# Fitting a minibinder to an arginine-rich site on a PaaX-like protein

Arginine is a demanding partner at an interface. Its charged tip needs compensation when it leaves water, while its long side chain also offers a surface to pack against. This site, on a PaaX-like N-terminal domain-containing protein from Mycobacteriaceae, mixes several arginines with histidines and other aromatic residues, so a binder must accommodate both charge and shape.

The target sequence is: MNESLLLRGTELRYVLTMQLFRHGPATVGELAEALAQHGFAVGGRTSKSISDALRWEMGHGRVRRLRRGRYGPGWMPRGTEHRIHTRELALRDQAKCRSEPGTLPPATTGPLA

The starting 70-residue minibinder is: MTDDEFDDFMTYIEHPVIPKIGELPEEAKRRIRRFVRTGSPAQKAEALEILRLHQGPRAERVIRFMESLQ

Predicted structure:
């Protein structure tokens, strides 16, 4: 949690989509909080960036707008679900590596290990 | 190809509109040709990995068509 991983583009879209599939409907604010708790950062204006990403995912049917400001999971083909989930797990793992000792990049694990 | 374009492509080729049997739709062929022309080596490798993991008739036909363009 000391260093957040910046999400942008499809990275943000995928993490948001998987958050909704795992935990159900949420507001933009709740999604922002969940991302921060997992060690992610959002570029630009957080609420706008999240809303824009969700709008993109709604265009693909993966996210549904339940009401103003509240979104839920939609539907994904099995291959799309695998691809997005695999990418999202890698991003979560990458965020954990930035915040946990012993998993630092090789350049920082040499003399300090 | 941009990450958004790549997501669109991958979502399309995994969608049920590509039939399990028979010739690929012309729109599918057009999108695959564009992907082969404009996709990065990393994007192409990821696409093949995902398609092979799902091992279905749709995936096999997409792979075969992509290979025919190289």
């Amino acid at each position: 949690m000391n260093e957040s991983l910046l999400l942008r583009g499809t990275e943000l879209r995928y993490v948001l989509t998987m958050q909704l599939f795992r935990h159900g409907p949420a507001t933009v604010g709740e999604l922002a909080e969940a991302l921060a708790q997992h060690g992610f950062a959002v570029g630009g204006r957080t609420s706008k960036s999240i809303s824009d990403a969700l709008r993109w995912e709604m265009g693909h049917g993966r996210v549904r707008r339940l009401r103003r400001g509240r979104y839920g999971p939609g539907w994904m083909p099995r291959g799309t679900e695998h691809r997005i989930h695999t990418r999202e797990l890698a991003l979560r793992d990458q965020a954990k590596c930035r915040s946990e000792p012993g998993t630092l990049p090789p350049a920082t694990t040499g003399p300090l290990a | 190809m941009t990450d958004d374009e790549f997501d669109d492509f991958m979502t399309y080729i995994e969608h049920p509109v590509i039939p399990k049997i028979g010739e690929l739709p012309e729109e599918a062929k057009r999108r695959i040709r564009r992907f082969v022309r404009t996709g990065s080596p990393a994007q192409k490798a990821e696409a093949l990995e995902i398609l092979r993991l799902h091992q279905g008739p749709r995936a096999e036909r997409v792979i075969r068509f992509m290979e025919s363009l190289q």

All structures and effects on binding described here are computed, and none has been tested by experiment. Each round alters the working design, meaning the best so far, and changes are carried forward only if they improve predicted binding.

## Round 1: D7L/I50F

Asp7, in the binder's first helix, forms salt bridges with target Arg13, Arg62 and Arg83 and hydrogen-bonds to Tyr14. Binder Ile50, in the third helix, rests against target Arg83. Compared with the working design, the binder carrying D7L/I50F shows a predicted loss of affinity. No reliable bound arrangement emerges. Removing the charge is a plausible cause, but the two changes cannot be separated.

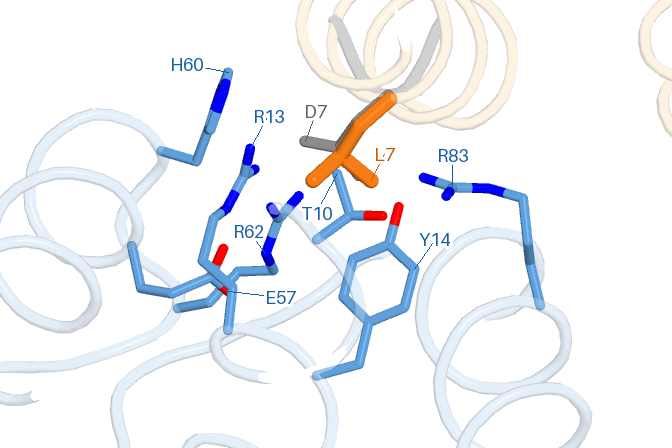
D7L overlaid on the earlier pose, with the old side chain gray, the new one orange, and target residues including Arg13, Arg62 and Arg83 blue. These views use one predicted model apiece and draw its polar contacts as dashes; the text counts only contacts that most of the models share.

## Round 2: D7E

Glutamate keeps the charge that binder Asp7 presents to the target's arginines and adds a methylene group. The predicted result is weaker binding, and the binder's placement becomes uncertain. Charge alone seems insufficient here: the carboxylate probably has to sit at aspartate's distance from the helix.

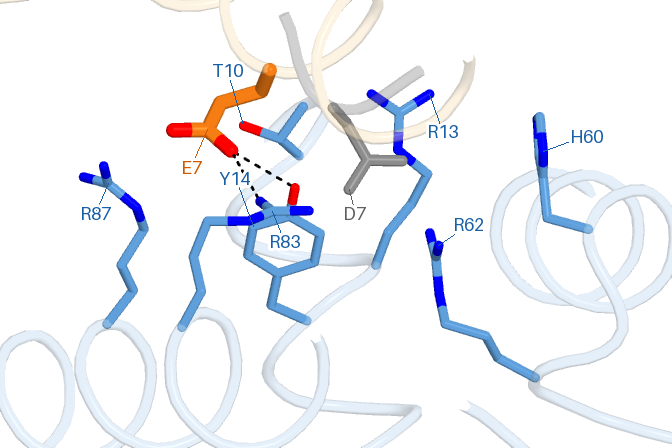
D7E with target Arg13, Tyr14, Arg62 and Arg83.

## Round 3: M10Q

Binder Met10, which lies against target Arg83 from the first helix, becomes glutamine. What this does to predicted binding is essentially nothing, so methionine stays. Gln10 still touches that arginine, suggesting that a flexible, neutral chain of similar length will serve. Nearby, binder Thr11 meets target His60, while binder Glu14 trades contacts with target Gly79 and the Thr80 backbone for a salt bridge to Arg83.

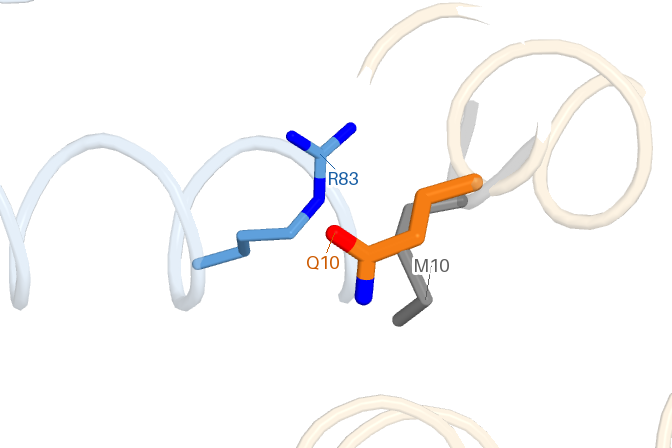
M10Q beside target Arg83.

## Round 4: T11D

Binder Thr11, on the first helix, hydrogen-bonds to target Arg62 and Arg83. Against the working design, the binder carrying T11D shows a gain in predicted affinity, and the change is kept.

Asp11 forms a salt bridge with target Arg62 and leans on His60. Elsewhere, binder His15 reaches target Pro77, and binder His54 hydrogen-bonds to the backbone of target Gly79. Giving the arginine a charged partner in place of a hydroxyl probably drives the gain.

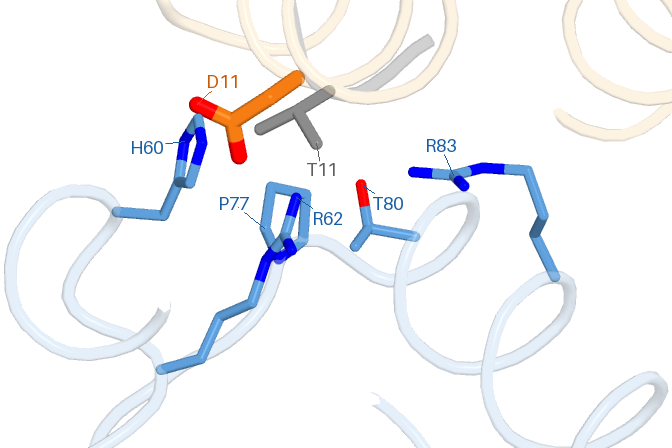
T11D with target His60, Arg62 and Arg83.

## Round 5: D11L

Leucine replaces binder Asp11, the partner of target Arg62 and His60. Predicted affinity falls sharply, and the model finds no convincing complex. Leucine branches much as aspartate does but cannot form a salt bridge or a side-chain hydrogen bond, so polarity appears to matter here.

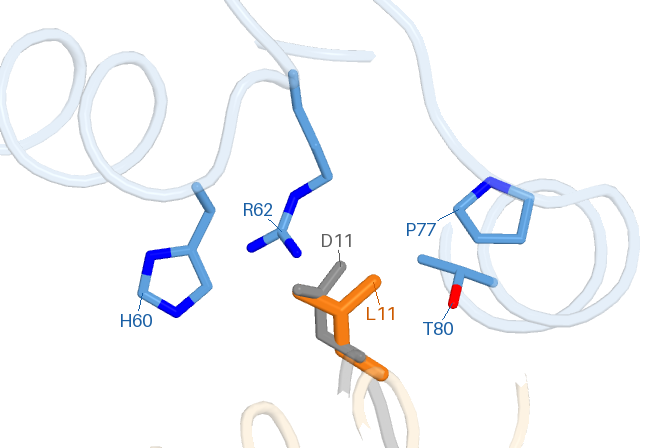
D11L with target His60, Arg62, Pro77 and Thr80.

## Round 6: F6K

Phe6, on the binder's first helix, only grazes target Arg83 and Arg87. What F6K does to modelled binding is reduce it greatly, leaving no dependable pose. The ring's faint contacts hardly explain so large an effect, but lysine may be repelled by the neighbouring arginines.

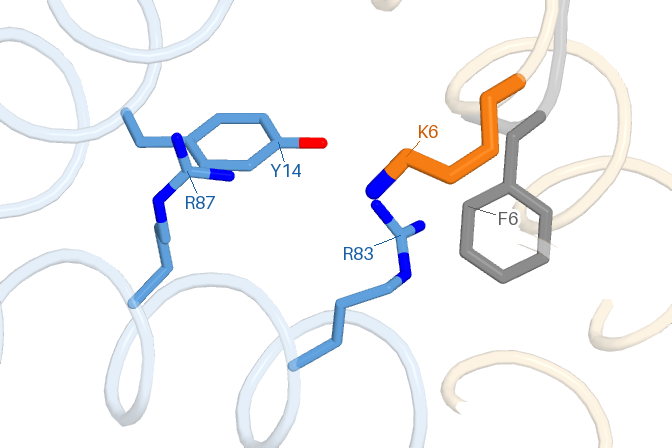
F6K with target Tyr14, Arg83 and Arg87.

## Round 7: M10R

Arginine takes the place of binder Met10 alongside target Arg83. Relative to the working design, this binder shows a large loss of predicted affinity and cannot be placed with confidence. Since neutral glutamine is tolerated here, the likely problem is a longer, positive side chain next to another positive charge.

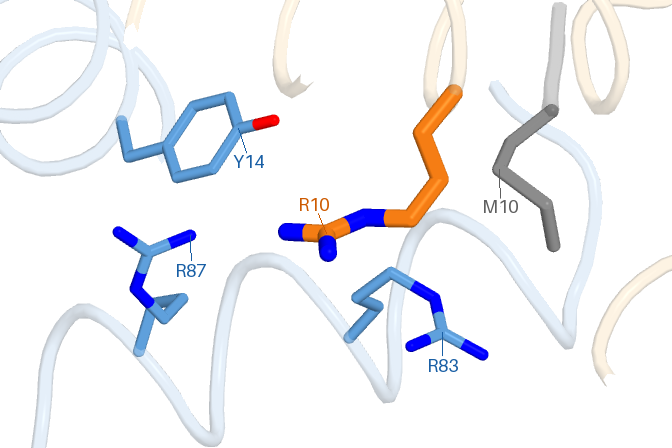
M10R with target Tyr14, Arg83 and Arg87.

## Round 8: M10S

Serine shortens the side chain with which binder Met10 meets target Arg83. The variant gives lower predicted affinity. Ser10 still touches the arginine, but packing is lost between binder His15 and target Pro77, and between binder His54 and target Gly79. A small residue may support the surrounding interface less well.

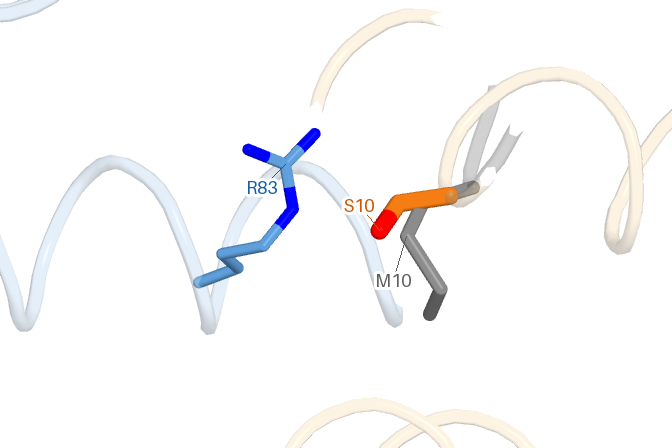
M10S beside target Arg83.

## Round 9: D7E

This change returns, now with Asp11 in the binder. Binder Asp7 still engages target Arg13, Tyr14, Arg62 and Arg83, and lies near the like charge of target Glu57. The effect on predicted binding is a steep reduction, with no trustworthy pose. Losses in both backgrounds strengthen the inference that glutamate is too long for this spot.

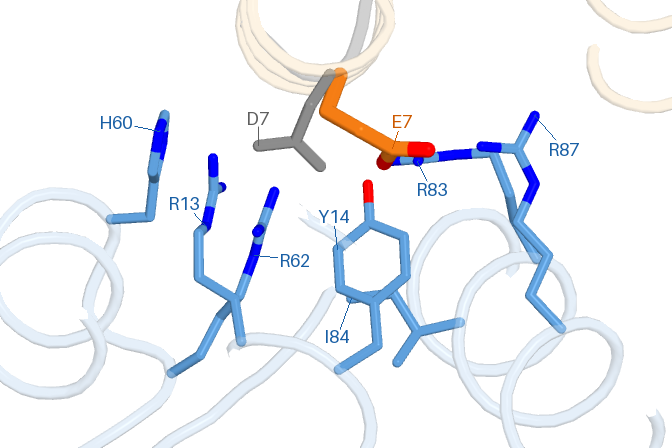
D7E overlaid on the earlier pose, with target Arg13, Tyr14, Arg62 and Arg83.

## Round 10: E14P

Binder Glu14, on the first helix, touches target Pro77 and Gly79 and hydrogen-bonds to the Gly79 and Thr80 backbone and the Thr80 side chain. Compared with the working design, the binder carrying E14P shows a large predicted loss of affinity. Its position on the target is unresolved. Proline cannot reproduce those hydrogen bonds and may also distort the helix.

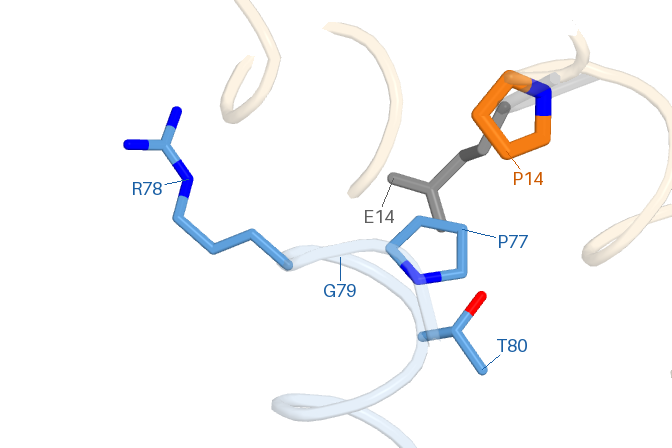
E14P with target Pro77, Arg78, Gly79 and Thr80.

## Round 11: D8N/I50H

Binder Asp8, in the first helix, hydrogen-bonds to and rests on target His60, while binder Ile50 now sits against target Gly79 and His82. The D8N/I50H variant gives much weaker predicted binding and no well-defined complex. Either the lost negative charge or the swap of a hydrocarbon chain for a polar ring could be responsible.

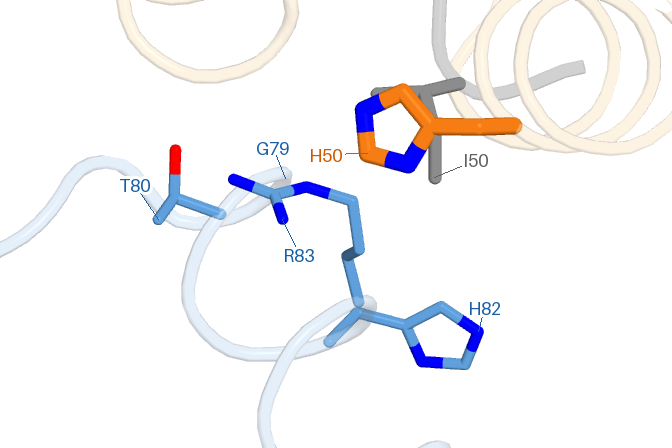
I50H with target Gly79, Thr80, His82 and Arg83.

## Round 12: D4K

Near the start of the first helix, binder Asp4 forms a salt bridge with target Arg13 and contacts Trp56. What D4K does to computed binding is reduce it, and the docking becomes uncertain. Reversing the charge probably turns attraction to the arginine into repulsion.

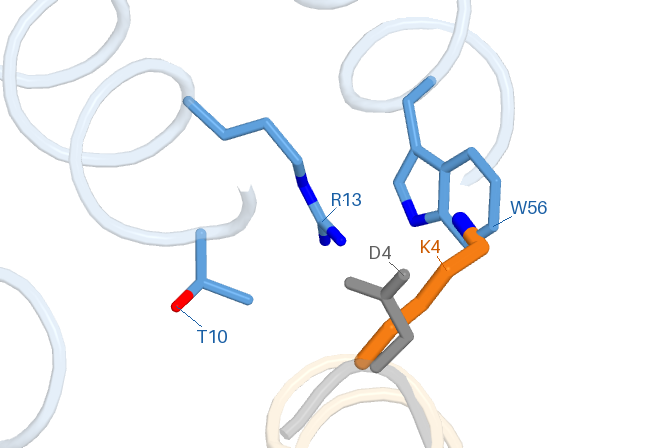
D4K overlaid on the earlier pose, with target Thr10, Arg13 and Trp56.

## Round 13: E46D

From the third helix, binder Glu46 lies against target Arg83 and forms a salt bridge with Arg87. Next to the working design, the binder carrying E46D shows a predicted drop in affinity. Asp46 makes no consistent target contact, and binder His54 loses its hydrogen bond to target Gly79. The shorter acid apparently cannot span the gap.

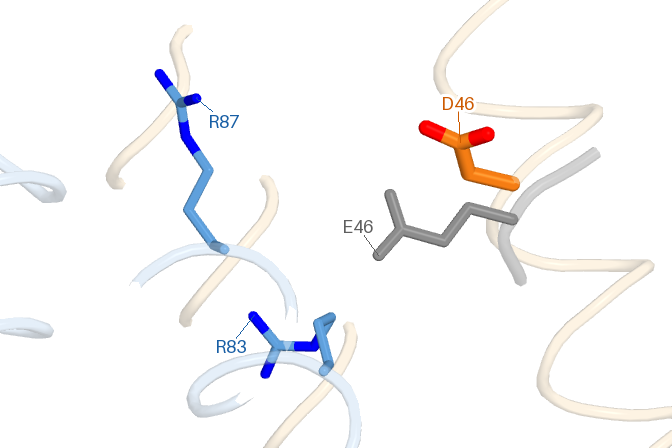
E46D with target Arg83 and Arg87.

## Round 14: D11E

Binder Asp11, which pairs with target Arg62 and touches His60, is lengthened to glutamate. The predicted result is higher affinity, and this becomes the working design.

Glu11 keeps those contacts and adds a hydrogen bond to target His60 and packing against Pro77, although binder His15 no longer touches that proline. Extra reach is the likely benefit. The same substitution is unfavourable at binder position 7, so acid length has to be judged site by site.

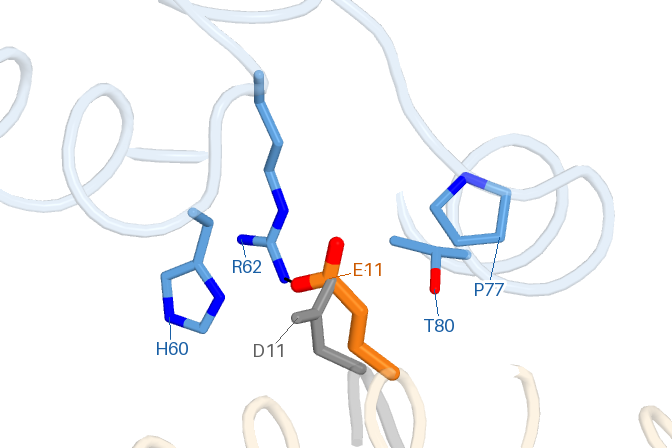
D11E with target His60, Arg62 and Pro77.

## Round 15: M10E/E11S

Binder Met10, beside target Arg83, becomes glutamate, while binder Glu11, which engages target His60, Arg62 and Pro77, becomes serine. What the pair does to predicted binding is weaken it severely, with no credible pose. An acid at position 10 seemingly cannot stand in for the one at 11, though either change could be harmful alone.

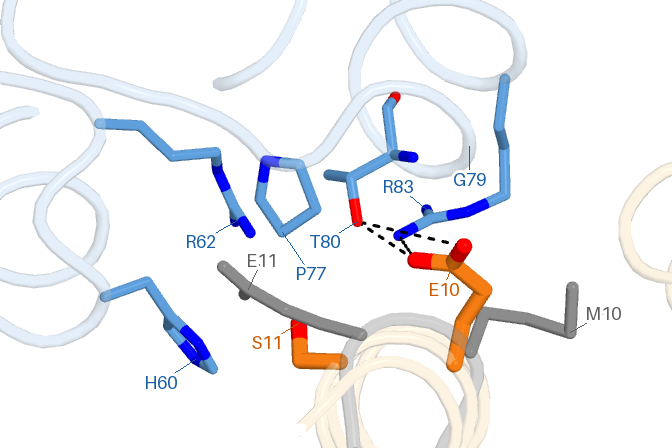
M10E/E11S with target His60, Arg62, Pro77 and Arg83.

## Round 16: M10Y

Tyrosine puts an aromatic ring where binder Met10 rests on target Arg83. In comparison with the working design, this binder shows a large loss of computed affinity. Yet Tyr10 touches target Gly79 and Thr80 as well as Arg83, so the contacts do not explain the result. The ring may crowd the region where binder Glu14 makes its hydrogen bonds.

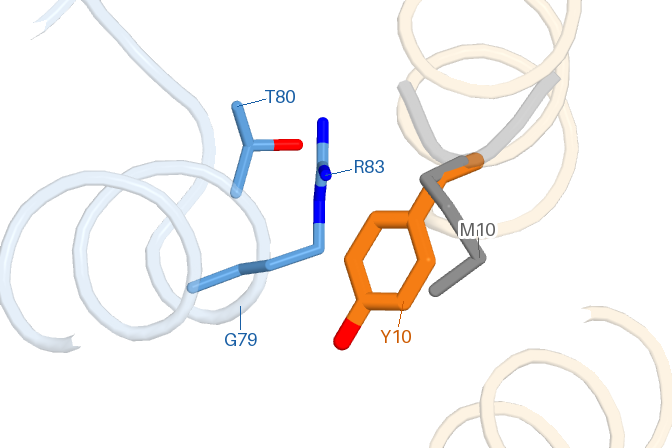
M10Y with target Gly79, Thr80 and Arg83.

## Round 17: E14M

Methionine replaces binder Glu14, which hydrogen-bonds to target Gly79 and Thr80 and contacts Pro77. Predicted affinity drops steeply, and no clear binding mode remains. Methionine suits helices well, so the simplest explanation covering both it and proline is loss of the carboxylate and its hydrogen bonds.

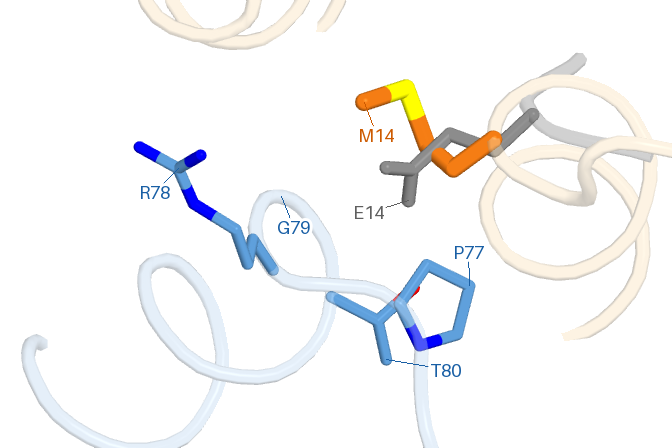
E14M with target Pro77, Arg78, Gly79 and Thr80.

## Round 18: F6Y/H54F

Binder Phe6 makes only glancing contact with target Arg83 and Arg87, and binder His54, in a loop, lies against target Arg78 and Gly79. What F6Y/H54F does to predicted binding is improve it, and both changes are kept.

Tyr6 settles against target Arg83, while Phe54 retains the histidine's packing partners and adds target His82. Better aromatic packing is a reasonable explanation, but neither change is tested alone, so the credit belongs to the pair.

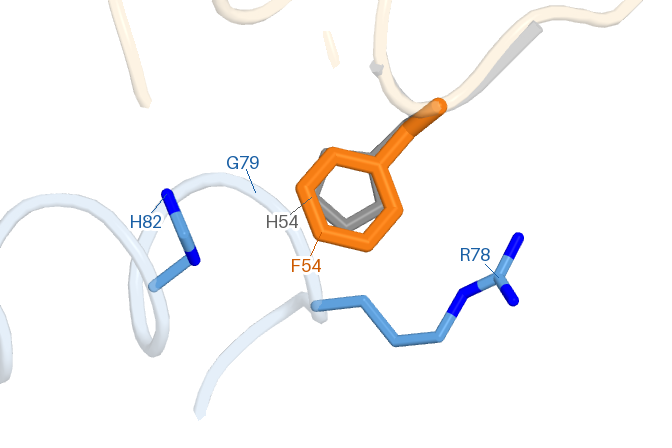
H54F with target Arg78, Gly79 and His82.

## The resulting design: F6Y/T11E/H54F

The best design overall carries F6Y/T11E/H54F, with position 11 reached by way of aspartate. It is predicted to bind far better than the starting design, and its interface is modelled with confidence.

Its sequence is: MTDDEYDDFMEYIEHPVIPKIGELPEEAKRRIRRFVRTGSPAQKAEALEILRLFQGPRAERVIRFMESLQ

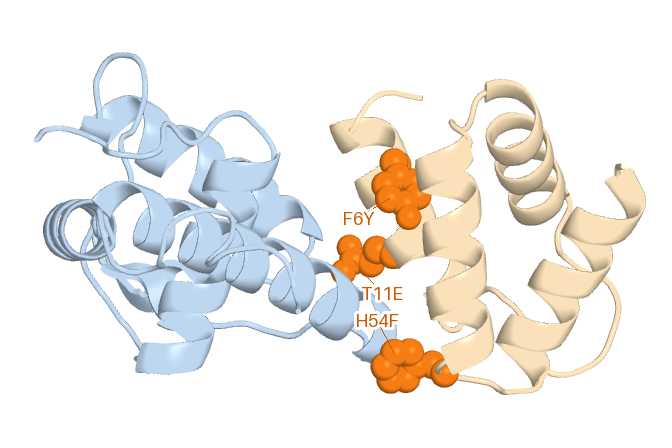
The whole final complex, with the target pale blue, the binder pale orange, and side chains that differ from the start as orange spheres.

## What this target wants from a binder

The predictions favor an acidic face on the binder's first helix, with each side chain's length matched to its partners. Short Asp7 suits the cluster of target Arg13, Tyr14, Arg62 and Arg83. Longer acids do better at binder position 11, reaching target His60, Arg62 and Pro77, and at position 46 on the third helix, reaching target Arg87. Binder Glu14 supplies hydrogen bonds to target Gly79 and Thr80, and binder Asp4 pairs with target Arg13.

Around these charges, the models prefer neutral packing. Binder position 10 suits a flexible, medium-sized chain such as methionine or glutamine. Binder Tyr6 and Phe54 are favored together, against target Arg83 and the surface around Gly79 and His82. Binder Asp8, Ile50 and Leu53 also make contact, though their individual contributions are untested.

The predictions argue against positive charge at binder positions 4, 6 and 10, against replacing the acids at 11 and 14 with nonpolar residues, and against a tiny or bulky side chain at 10. Even with the charge preserved, lengthening Asp7 or shortening Glu46 is expected to weaken binding.